Biochemist: The target is a nucleotide modification associated domain-containing protein from Halobacteria: MDDGVTELEQRSRIYQDETIARIRVLEVPSSETYPRGVKYAFHYGVRGAPNPIIRFDNHHGPDELHLETETFELNRPALTTLRNAWIAALPAAKRSDWR

The starting antibody Fv, numbered sequentially along each chain, is: VH: QVQLVQSGAEVKKPGSSVKVSCKASGYNFTNDEISWVRQAPGQGLEWMGRIFPRYGKTNYAQKFQGRVTITADKSTSTAYMELSSLRSEDTAVYYCARGLVIILNDGTLAYWGQGTTVTVSS VL: QSVLTQPPSASGTPGQRVTISCSGSSSDFGVPNINWYQQLPGTAPKLLIYDMDLRPRGVPDRFSGSKSGTSASLAISGLQSEDEADYYCAAFDDILEVGVFGGGIKLTVL

A model of the two together, with the target as the first chain:
Amino acid sequence: MDDGVTELEQRSRIYQDETIARIRVLEVPSSETYPRGVKYAFHYGVRGAPNPIIRFDNHHGPDELHLETETFELNRPALTTLRNAWIAALPAAKRSDWR
Amino acid sequence: QVQLVQSGAEVKKPGSSVKVSCKASGYNFTNDEISWVRQAPGQGLEWMGRIFPRYGKTNYAQKFQGRVTITADKSTSTAYMELSSLRSEDTAVYYCARGLVIILNDGTLAYWGQGTTVTVSS
Amino acid sequence: QSVLTQPPSASGTPGQRVTISCSGSSSDFGVPNINWYQQLPGTAPKLLIYDMDLRPRGVPDRFSGSKSGTSASLAISGLQSEDEADYYCAAFDDILEVGVFGGGIKLTVL
């Protein structure tokens, strides 16, 4: 896949409690930064806040988990594993919106 | 809250270099990108480049490749933009800006510094 | 490199709805991820709309973004005199990993 960027998923939901949940998954040309050809983010946090409640992304290249101000590097997780972990971390009332 | 404070105005001669600083506070400096955007008098916004401070990864617009260097000092939460071989058309206001941490699109610049005026004249 | 095209100016009267357009190549950005910035005279730009249609906290709901075919639109309803400003669309090229701004549009009120 060397001819462009494809959006595989993009969904956002702003909740009444002023939080936002968002998934974005792009297919991108494979590179040193994105060796699997995928750029992704699974985000949940307070709208406008400087830090997430929880976020998985590889925007910097490495696969990362962000918990509040803390960041943890992950070892090449499968996207389905990331999605399921992210959904499980949402407040219970919000989880069905993302299954 | 998130704050980006830039260094003061500069007057430079053609052929010289300028280095503008951008001190960040109110968030974990290593968790998001810092971008640099300039605006010549009466002109539009022009994206120059960005850095991810945690890893030092940079990306530069083609127009500035070879003349711009963006760096970050994690110990002081400060980003720097250096532009070399200055010409009169480099006269502009230079802004640093931070991404929107709760949204994952690169280049979404939610927090802006106050701007630094750089004047290049003989 | 990608180019975002905006008309150079627009105008409206207080209370009306105005729509500002931005067009670009979908192949360069792969996704309708247009952000909108407002720049009041003498000030830094302010993020107004991100990801085509999402508002940051504190931006009034009379500002809205949308997609129409291969272009993006910013709509301002209930136009007010303080809306007189320059408006920029912007995107990020995920292949080249660089940002792009449109040329900007000056909105005149009244």

Structural biologist: Every structure and binding outcome here is predicted, not measured.

Biochemist: Does mutating heavy leucine 104 to tyrosine make the antibody a weaker binder?

Structural biologist: No, predicted binding is about unchanged. In CDR-H3, leucine rests against target Ala41, His43 and His59, whereas tyrosine only grazes target Arg55 and His59. The contacts don't explain why losing that packing costs so little. The starting design remains our reference.

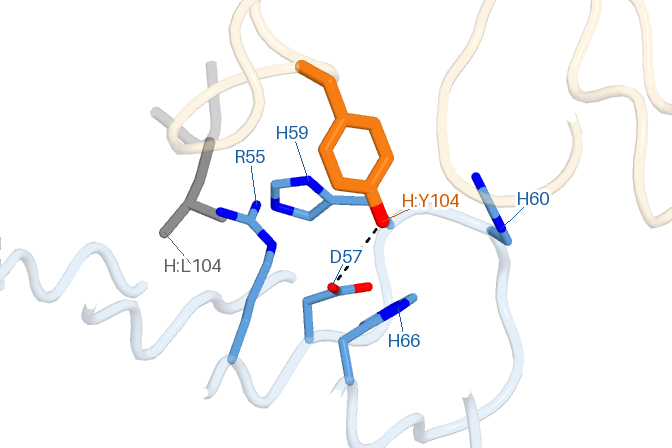
Heavy leucine 104 to tyrosine near target Arg55 and His59, with the old binder laid onto the new pose, the old side chain gray, the new one orange and target residues blue. The close-ups each come from a single predicted structure, whose polar contacts are dashed; the text counts only contacts that most of the models share.

Biochemist: Where does light aspartate 51 to methionine land relative to the reference?

Structural biologist: Far below it in the predictions. This CDR-L2 aspartate forms a salt bridge with target Arg22 and a hydrogen bond to target Gln10. Methionine has no charge to offer the arginine, which may be why no reliable complex emerges.

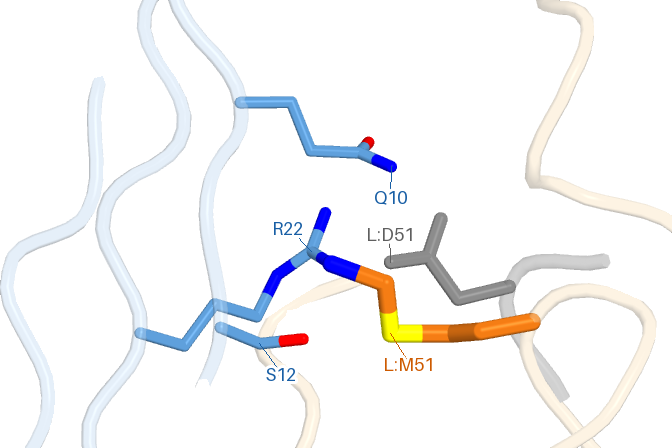
Light aspartate 51 to methionine, with target Gln10, Ser12 and Arg22.

Biochemist: Is heavy asparagine 105 to serine an improvement?

Structural biologist: No, it's predicted to be on par, so the reference stays. The CDR-H3 asparagine hydrogen bonds to target Arg22 and Arg24 and lies against the latter. The shorter serine keeps only the bond to Arg24, suggesting the rest is dispensable.

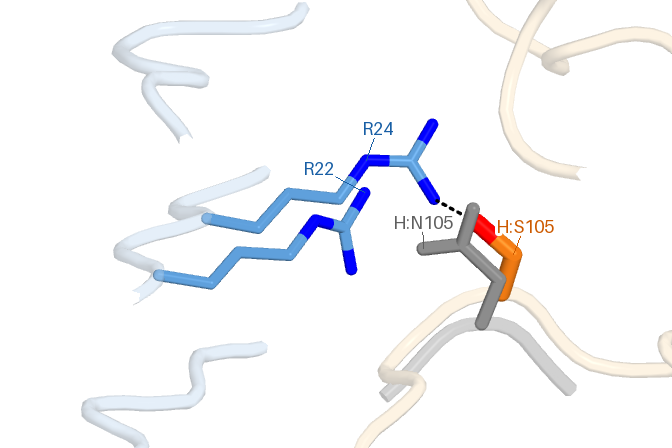
Heavy asparagine 105 to serine, with target Arg22 and Arg24.

Biochemist: Tell me whether heavy leucine 104 to tyrosine together with light aspartate 51 to lysine affects binding.

Structural biologist: It seems to: predicted binding weakens greatly, and the antibody can't be placed with confidence. The tyrosine is tolerated alone, so suspicion falls on the lysine, which would face target Arg22 with a like charge in place of a salt bridge.

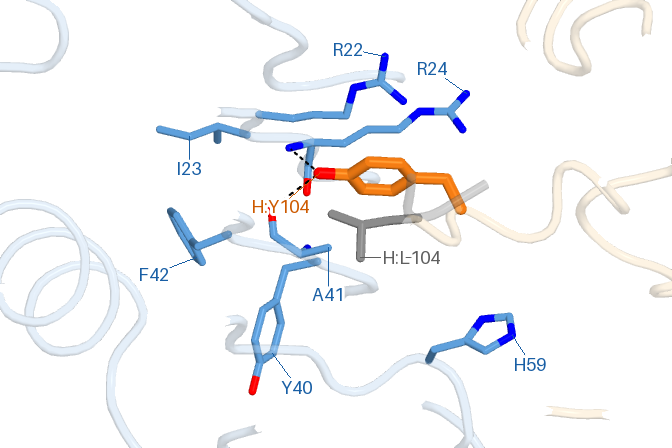
Heavy leucine 104 to tyrosine, with target Arg22, Arg24, Ala41 and His59.

Biochemist: What does heavy tyrosine 55 to glutamine, with light aspartate 51 to threonine, do to the strength of the complex?

Structural biologist: It's predicted to weaken it severely, leaving the new contacts uncertain. The variant gives up a CDR-H2 tyrosine that lies against target His60 and Pro62 and hydrogen bonds to target Glu64, along with the charge facing target Arg22. Either loss could matter.

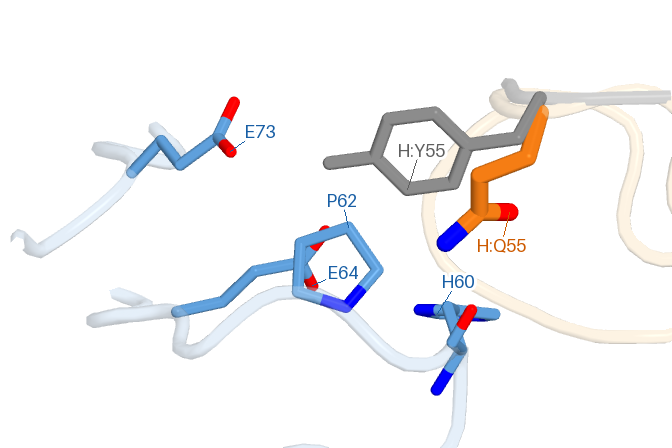
Heavy tyrosine 55 to glutamine, laid onto the earlier design's pose, with target His60, Pro62 and Glu64.

Biochemist: Do heavy phenylalanine 52 to asparagine and heavy tyrosine 111 to threonine make a weaker binder?

Structural biologist: Yes, weaker by prediction, with no dependable binding geometry. In the reference, the CDR-H2 phenylalanine contacts target His59 and His60, and the CDR-H3 tyrosine hydrogen bonds to the backbone of target Gly48. Smaller side chains may fall short of those partners, but I can't separate their effects.

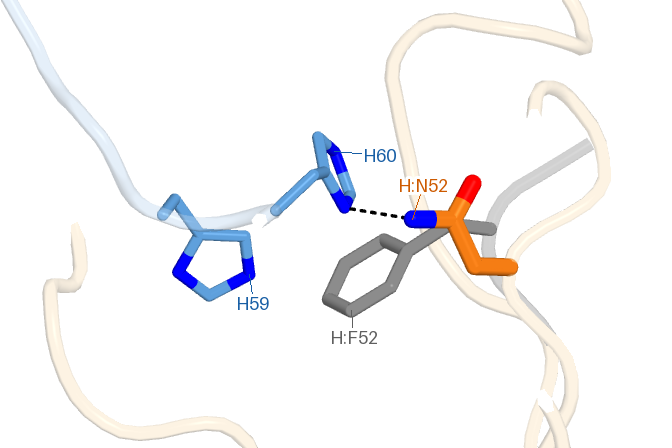
Heavy phenylalanine 52 to asparagine, with target His59 and His60.

Biochemist: Where does heavy phenylalanine 52 to leucine land?

Structural biologist: Level with the reference in predicted binding, so it isn't kept. Leucine holds on to target His60 but loses His59, and heavy Val101 slips off target Pro50. A smaller hydrophobic group apparently suffices here.

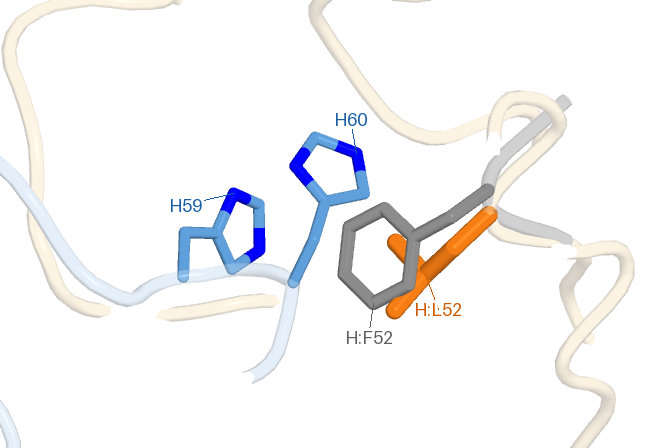
Heavy phenylalanine 52 to leucine, with target His59 and His60.

Biochemist: Is heavy phenylalanine 52 to tyrosine an improvement over the reference?

Structural biologist: Yes, a predicted improvement, and it becomes the reference. The ring still meets target His60, though no longer His59, and the added hydroxyl can hydrogen bond to target Glu64. Heavy Arg54 loses its salt bridge to that glutamate, so the exchange of partners appears favorable.

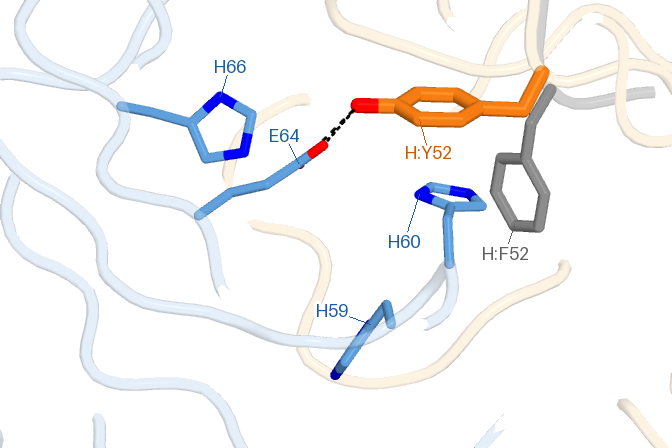
Heavy phenylalanine 52 to tyrosine, with target His59, His60 and Glu64.

Biochemist: Tell me whether heavy asparagine 31 to tyrosine affects binding.

Structural biologist: It seems to: modelled binding weakens sharply. This CDR-H1 asparagine hydrogen bonds to target Thr71 and the Thr69 backbone. Tyrosine keeps the backbone bond and leans on target Asn51 and Thr69, but loses Thr71. Heavy Asn28, Tyr52 and Arg54 also lose hydrogen bonds, as though the bulky ring unsettles the surrounding polar network.

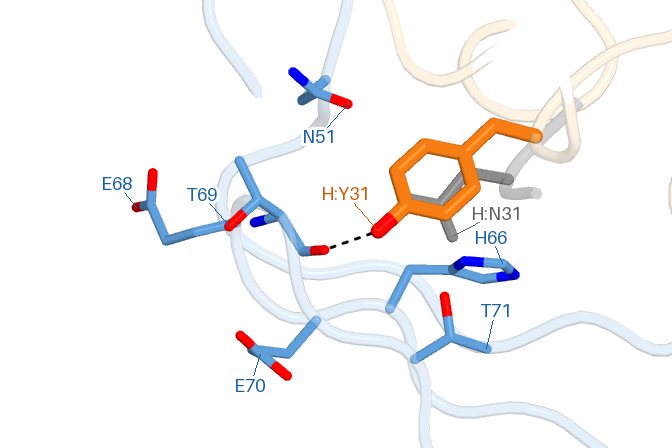
Heavy asparagine 31 to tyrosine, with target Asn51, Thr69 and Thr71.

Biochemist: What does light isoleucine 95 to leucine do to the strength of the complex?

Structural biologist: Nothing notable is predicted, so isoleucine stays. From CDR-L3 it covers target Gly4, Val5 and Pro29, while leucine reaches only Pro29. Light Asp94 picks up target Val5 and heavy Arg54 regains its salt bridge, which may compensate.

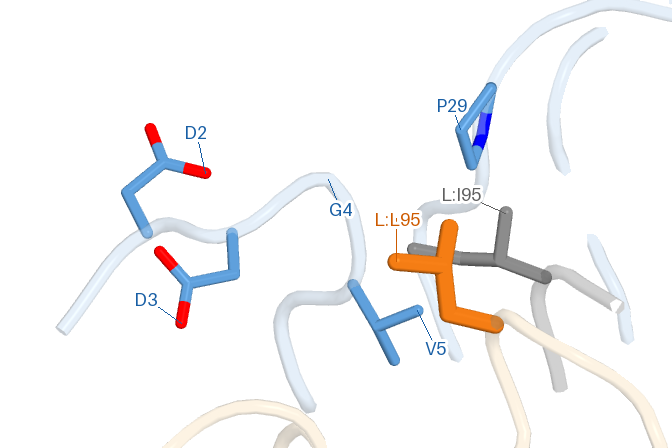
Light isoleucine 95 to leucine, with target Gly4, Val5 and Pro29.

Biochemist: Does light aspartate 51 to isoleucine make a weaker binder?

Structural biologist: Yes, it's computed to be weaker. Isoleucine still sits against target Arg22 but can't form the salt bridge, and heavy Ile103 loses a backbone hydrogen bond to target Arg55. With the other mutations at light 51, this suggests that packing can't replace the negative charge.

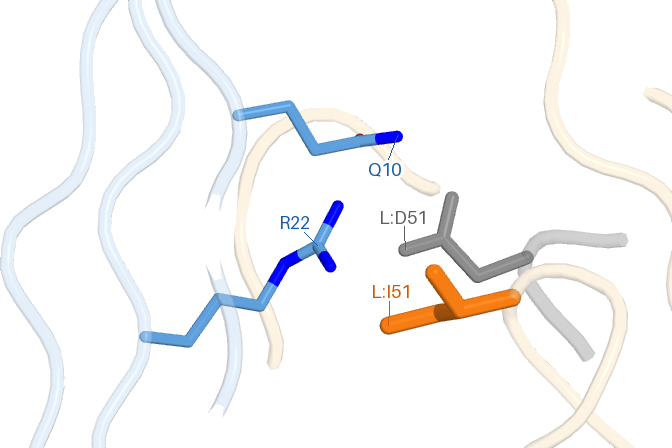
Light aspartate 51 to isoleucine, with target Gln10 and Arg22.

Biochemist: Where does the variant with heavy tyrosine 55 to phenylalanine and light tyrosine 50 to leucine land?

Structural biologist: Far below the reference, by prediction, and without a trustworthy docked structure. Phenylalanine lacks the hydroxyl that bonds to target Glu64. The light tyrosine, a framework residue, only brushes target Ile20, but might support nearby loops, so I can't blame the hydroxyl alone.

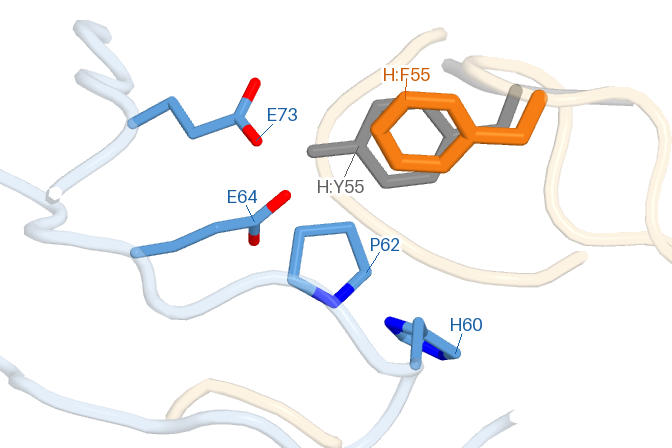
Heavy tyrosine 55 to phenylalanine, with target His60, Pro62 and Glu64.

Biochemist: Is heavy asparagine 28 to threonine with light isoleucine 95 to serine an improvement?

Structural biologist: No, it's a predicted step backward. In CDR-H1, threonine loses the hydrogen bond to the backbone of target Thr69. Serine trades target Gly4, Val5 and Pro29 for Asp3, and light Asp93 ends up near that same acidic residue. Lost hydrophobic contact and charge repulsion could both contribute.

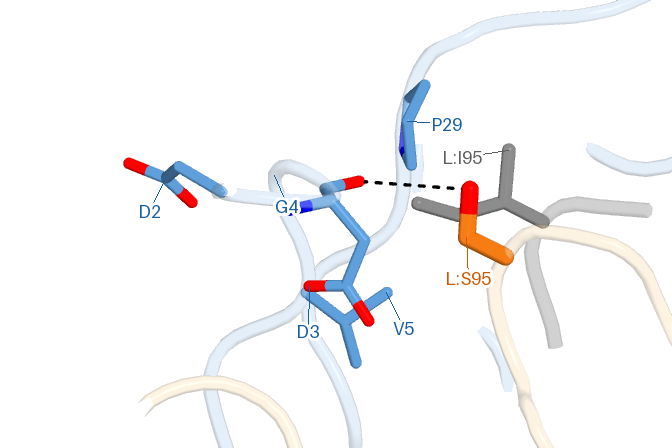
Light isoleucine 95 to serine, with target Asp3, Val5 and Pro29.

Biochemist: Tell me whether heavy arginine 54 to histidine with heavy lysine 57 to histidine affects binding.

Structural biologist: It seems to: expected binding drops steeply, and the antibody's placement becomes uncertain. In CDR-H2, the arginine touches and hydrogen bonds to target Thr71, while the lysine skims target Thr33 and His60. Histidines are shorter and mostly neutral, so reach or charge may be what's missing.

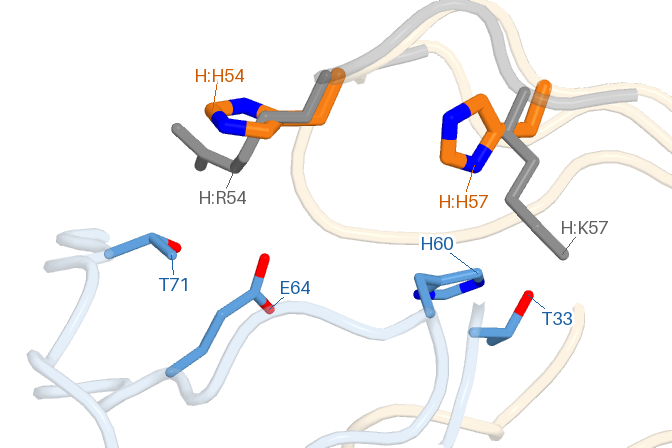
Heavy arginine 54 and lysine 57 to histidine, with target Thr33, His60, Glu64 and Thr71.

Biochemist: What does heavy isoleucine 102 to glutamate do to the strength of the complex?

Structural biologist: It strengthens it greatly in the predictions, making this the reference. The CDR-H3 isoleucine contacts only target His43. Glutamate keeps that, adds target Ile20 and hydrogen bonds to the backbone of target Gly48, so its longer, polar-tipped side chain seems to fit better. Elsewhere, heavy Arg50 and light Asp51 gain hydrogen bonds to target His59 and Gln10 respectively, although heavy Asp106 loses its salt bridge to target Lys39.

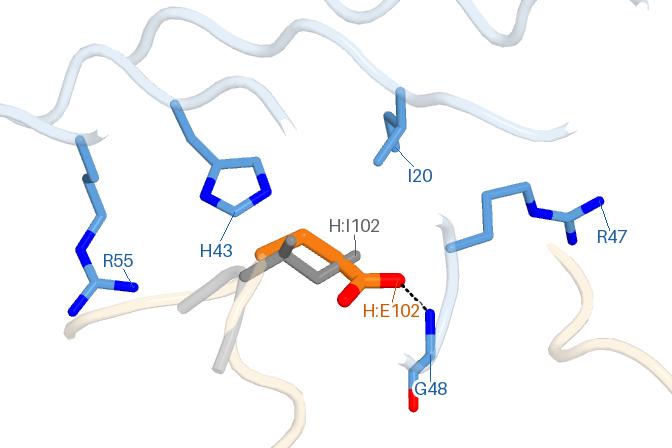
Heavy isoleucine 102 to glutamate, with target Ile20, His43, Arg47 and Gly48.

Biochemist: Do heavy glutamate 33 to aspartate and heavy isoleucine 103 to serine make a weaker binder?

Structural biologist: No, a stronger one by prediction, and both join the reference. In CDR-H1, aspartate keeps the hydrogen bond to target His60 but drops the one to His59. In CDR-H3, serine largely withdraws from target Arg22, while heavy Glu102 gains a backbone hydrogen bond to that arginine and heavy Leu104 settles against it. The smaller residue may let the loop reseat, but neither mutation is seen alone.

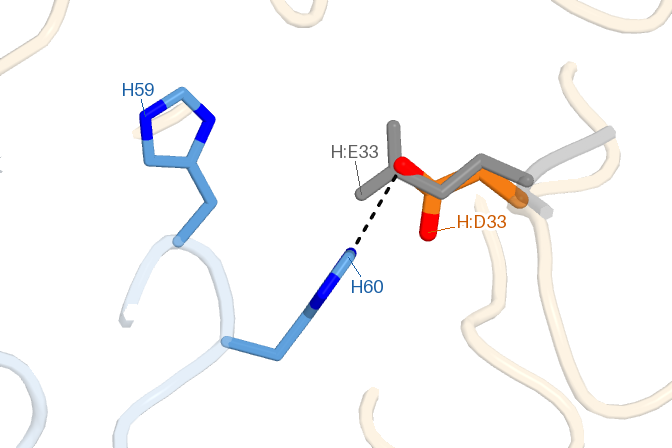
Heavy glutamate 33 to aspartate, with target His59 and His60.

Biochemist: Where does heavy asparagine 28 to serine land?

Structural biologist: On par in modelled binding, so asparagine stays. Serine loses the bond to the backbone of target Thr69, while light Arg57 gains one to the backbone of target Arg47. The lost bond may be minor, or simply offset.

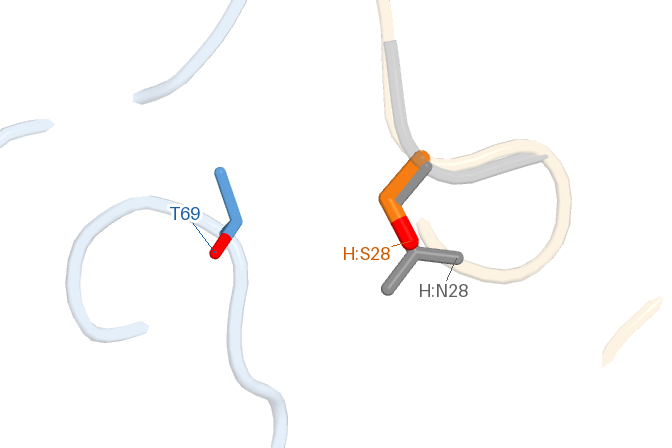
Heavy asparagine 28 to serine, with target Thr69.

Biochemist: Is light leucine 54 to isoleucine an improvement?

Structural biologist: No, it's predicted to be about equal, and isn't kept. The CDR-L2 leucine lies against target Arg22, which isoleucine hardly reaches. New contacts, from heavy Val101 to target His43 and from light Arg57 to target Arg47, may balance that.

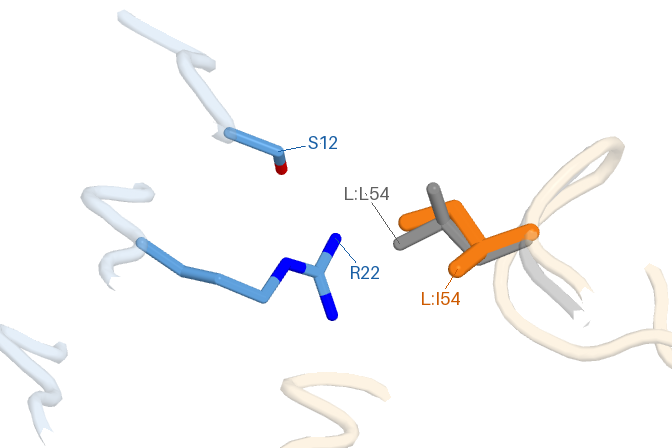
Light leucine 54 to isoleucine, with target Ser12 and Arg22.

Biochemist: Which design comes out best overall?

Structural biologist: The one carrying heavy Asp33, Tyr52, Glu102 and Ser103. It has a confidently modelled interface and is predicted to bind far better than the start: VH: QVQLVQSGAEVKKPGSSVKVSCKASGYNFTNDDISWVRQAPGQGLEWMGRIYPRYGKTNYAQKFQGRVTITADKSTSTAYMELSSLRSEDTAVYYCARGLVESLNDGTLAYWGQGTTVTVSS VL: QSVLTQPPSASGTPGQRVTISCSGSSSDFGVPNINWYQQLPGTAPKLLIYDMDLRPRGVPDRFSGSKSGTSASLAISGLQSEDEADYYCAAFDDILEVGVFGGGIKLTVL

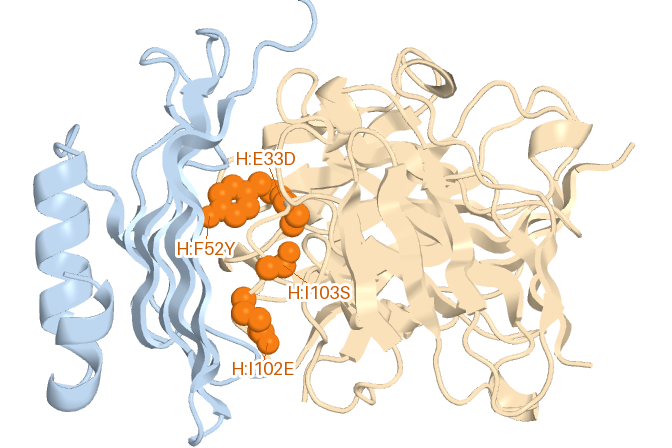
The final complex, with the target pale blue, the binder pale orange and side chains that differ from the start as orange spheres.

Biochemist: So what does this target want from a binder?

Structural biologist: The predictions favor well-placed acidic side chains: aspartate at light 51 to pair with target Arg22, and glutamate at heavy 102 to lie along target Ile20, His43 and Arg47 and reach the Gly48 backbone. Around target His60 and Glu64, they favor a ring bearing a hydroxyl at heavy 52, and probably at heavy 55. Target Thr71 is served by a compact asparagine at heavy 31 and probably by arginine at heavy 54.

The smaller aspartate and serine at heavy 33 and 103 are favored as a pair, and a hydrophobic residue at light 95 seems to suit target Pro29. Heavy 28, 104 and 105 and light 54 tolerate the single mutations tried. The predictions argue against removing or reversing the charge at light 51, putting a bulky ring at heavy 31, or replacing both basic residues at heavy 54 and 57 with histidine.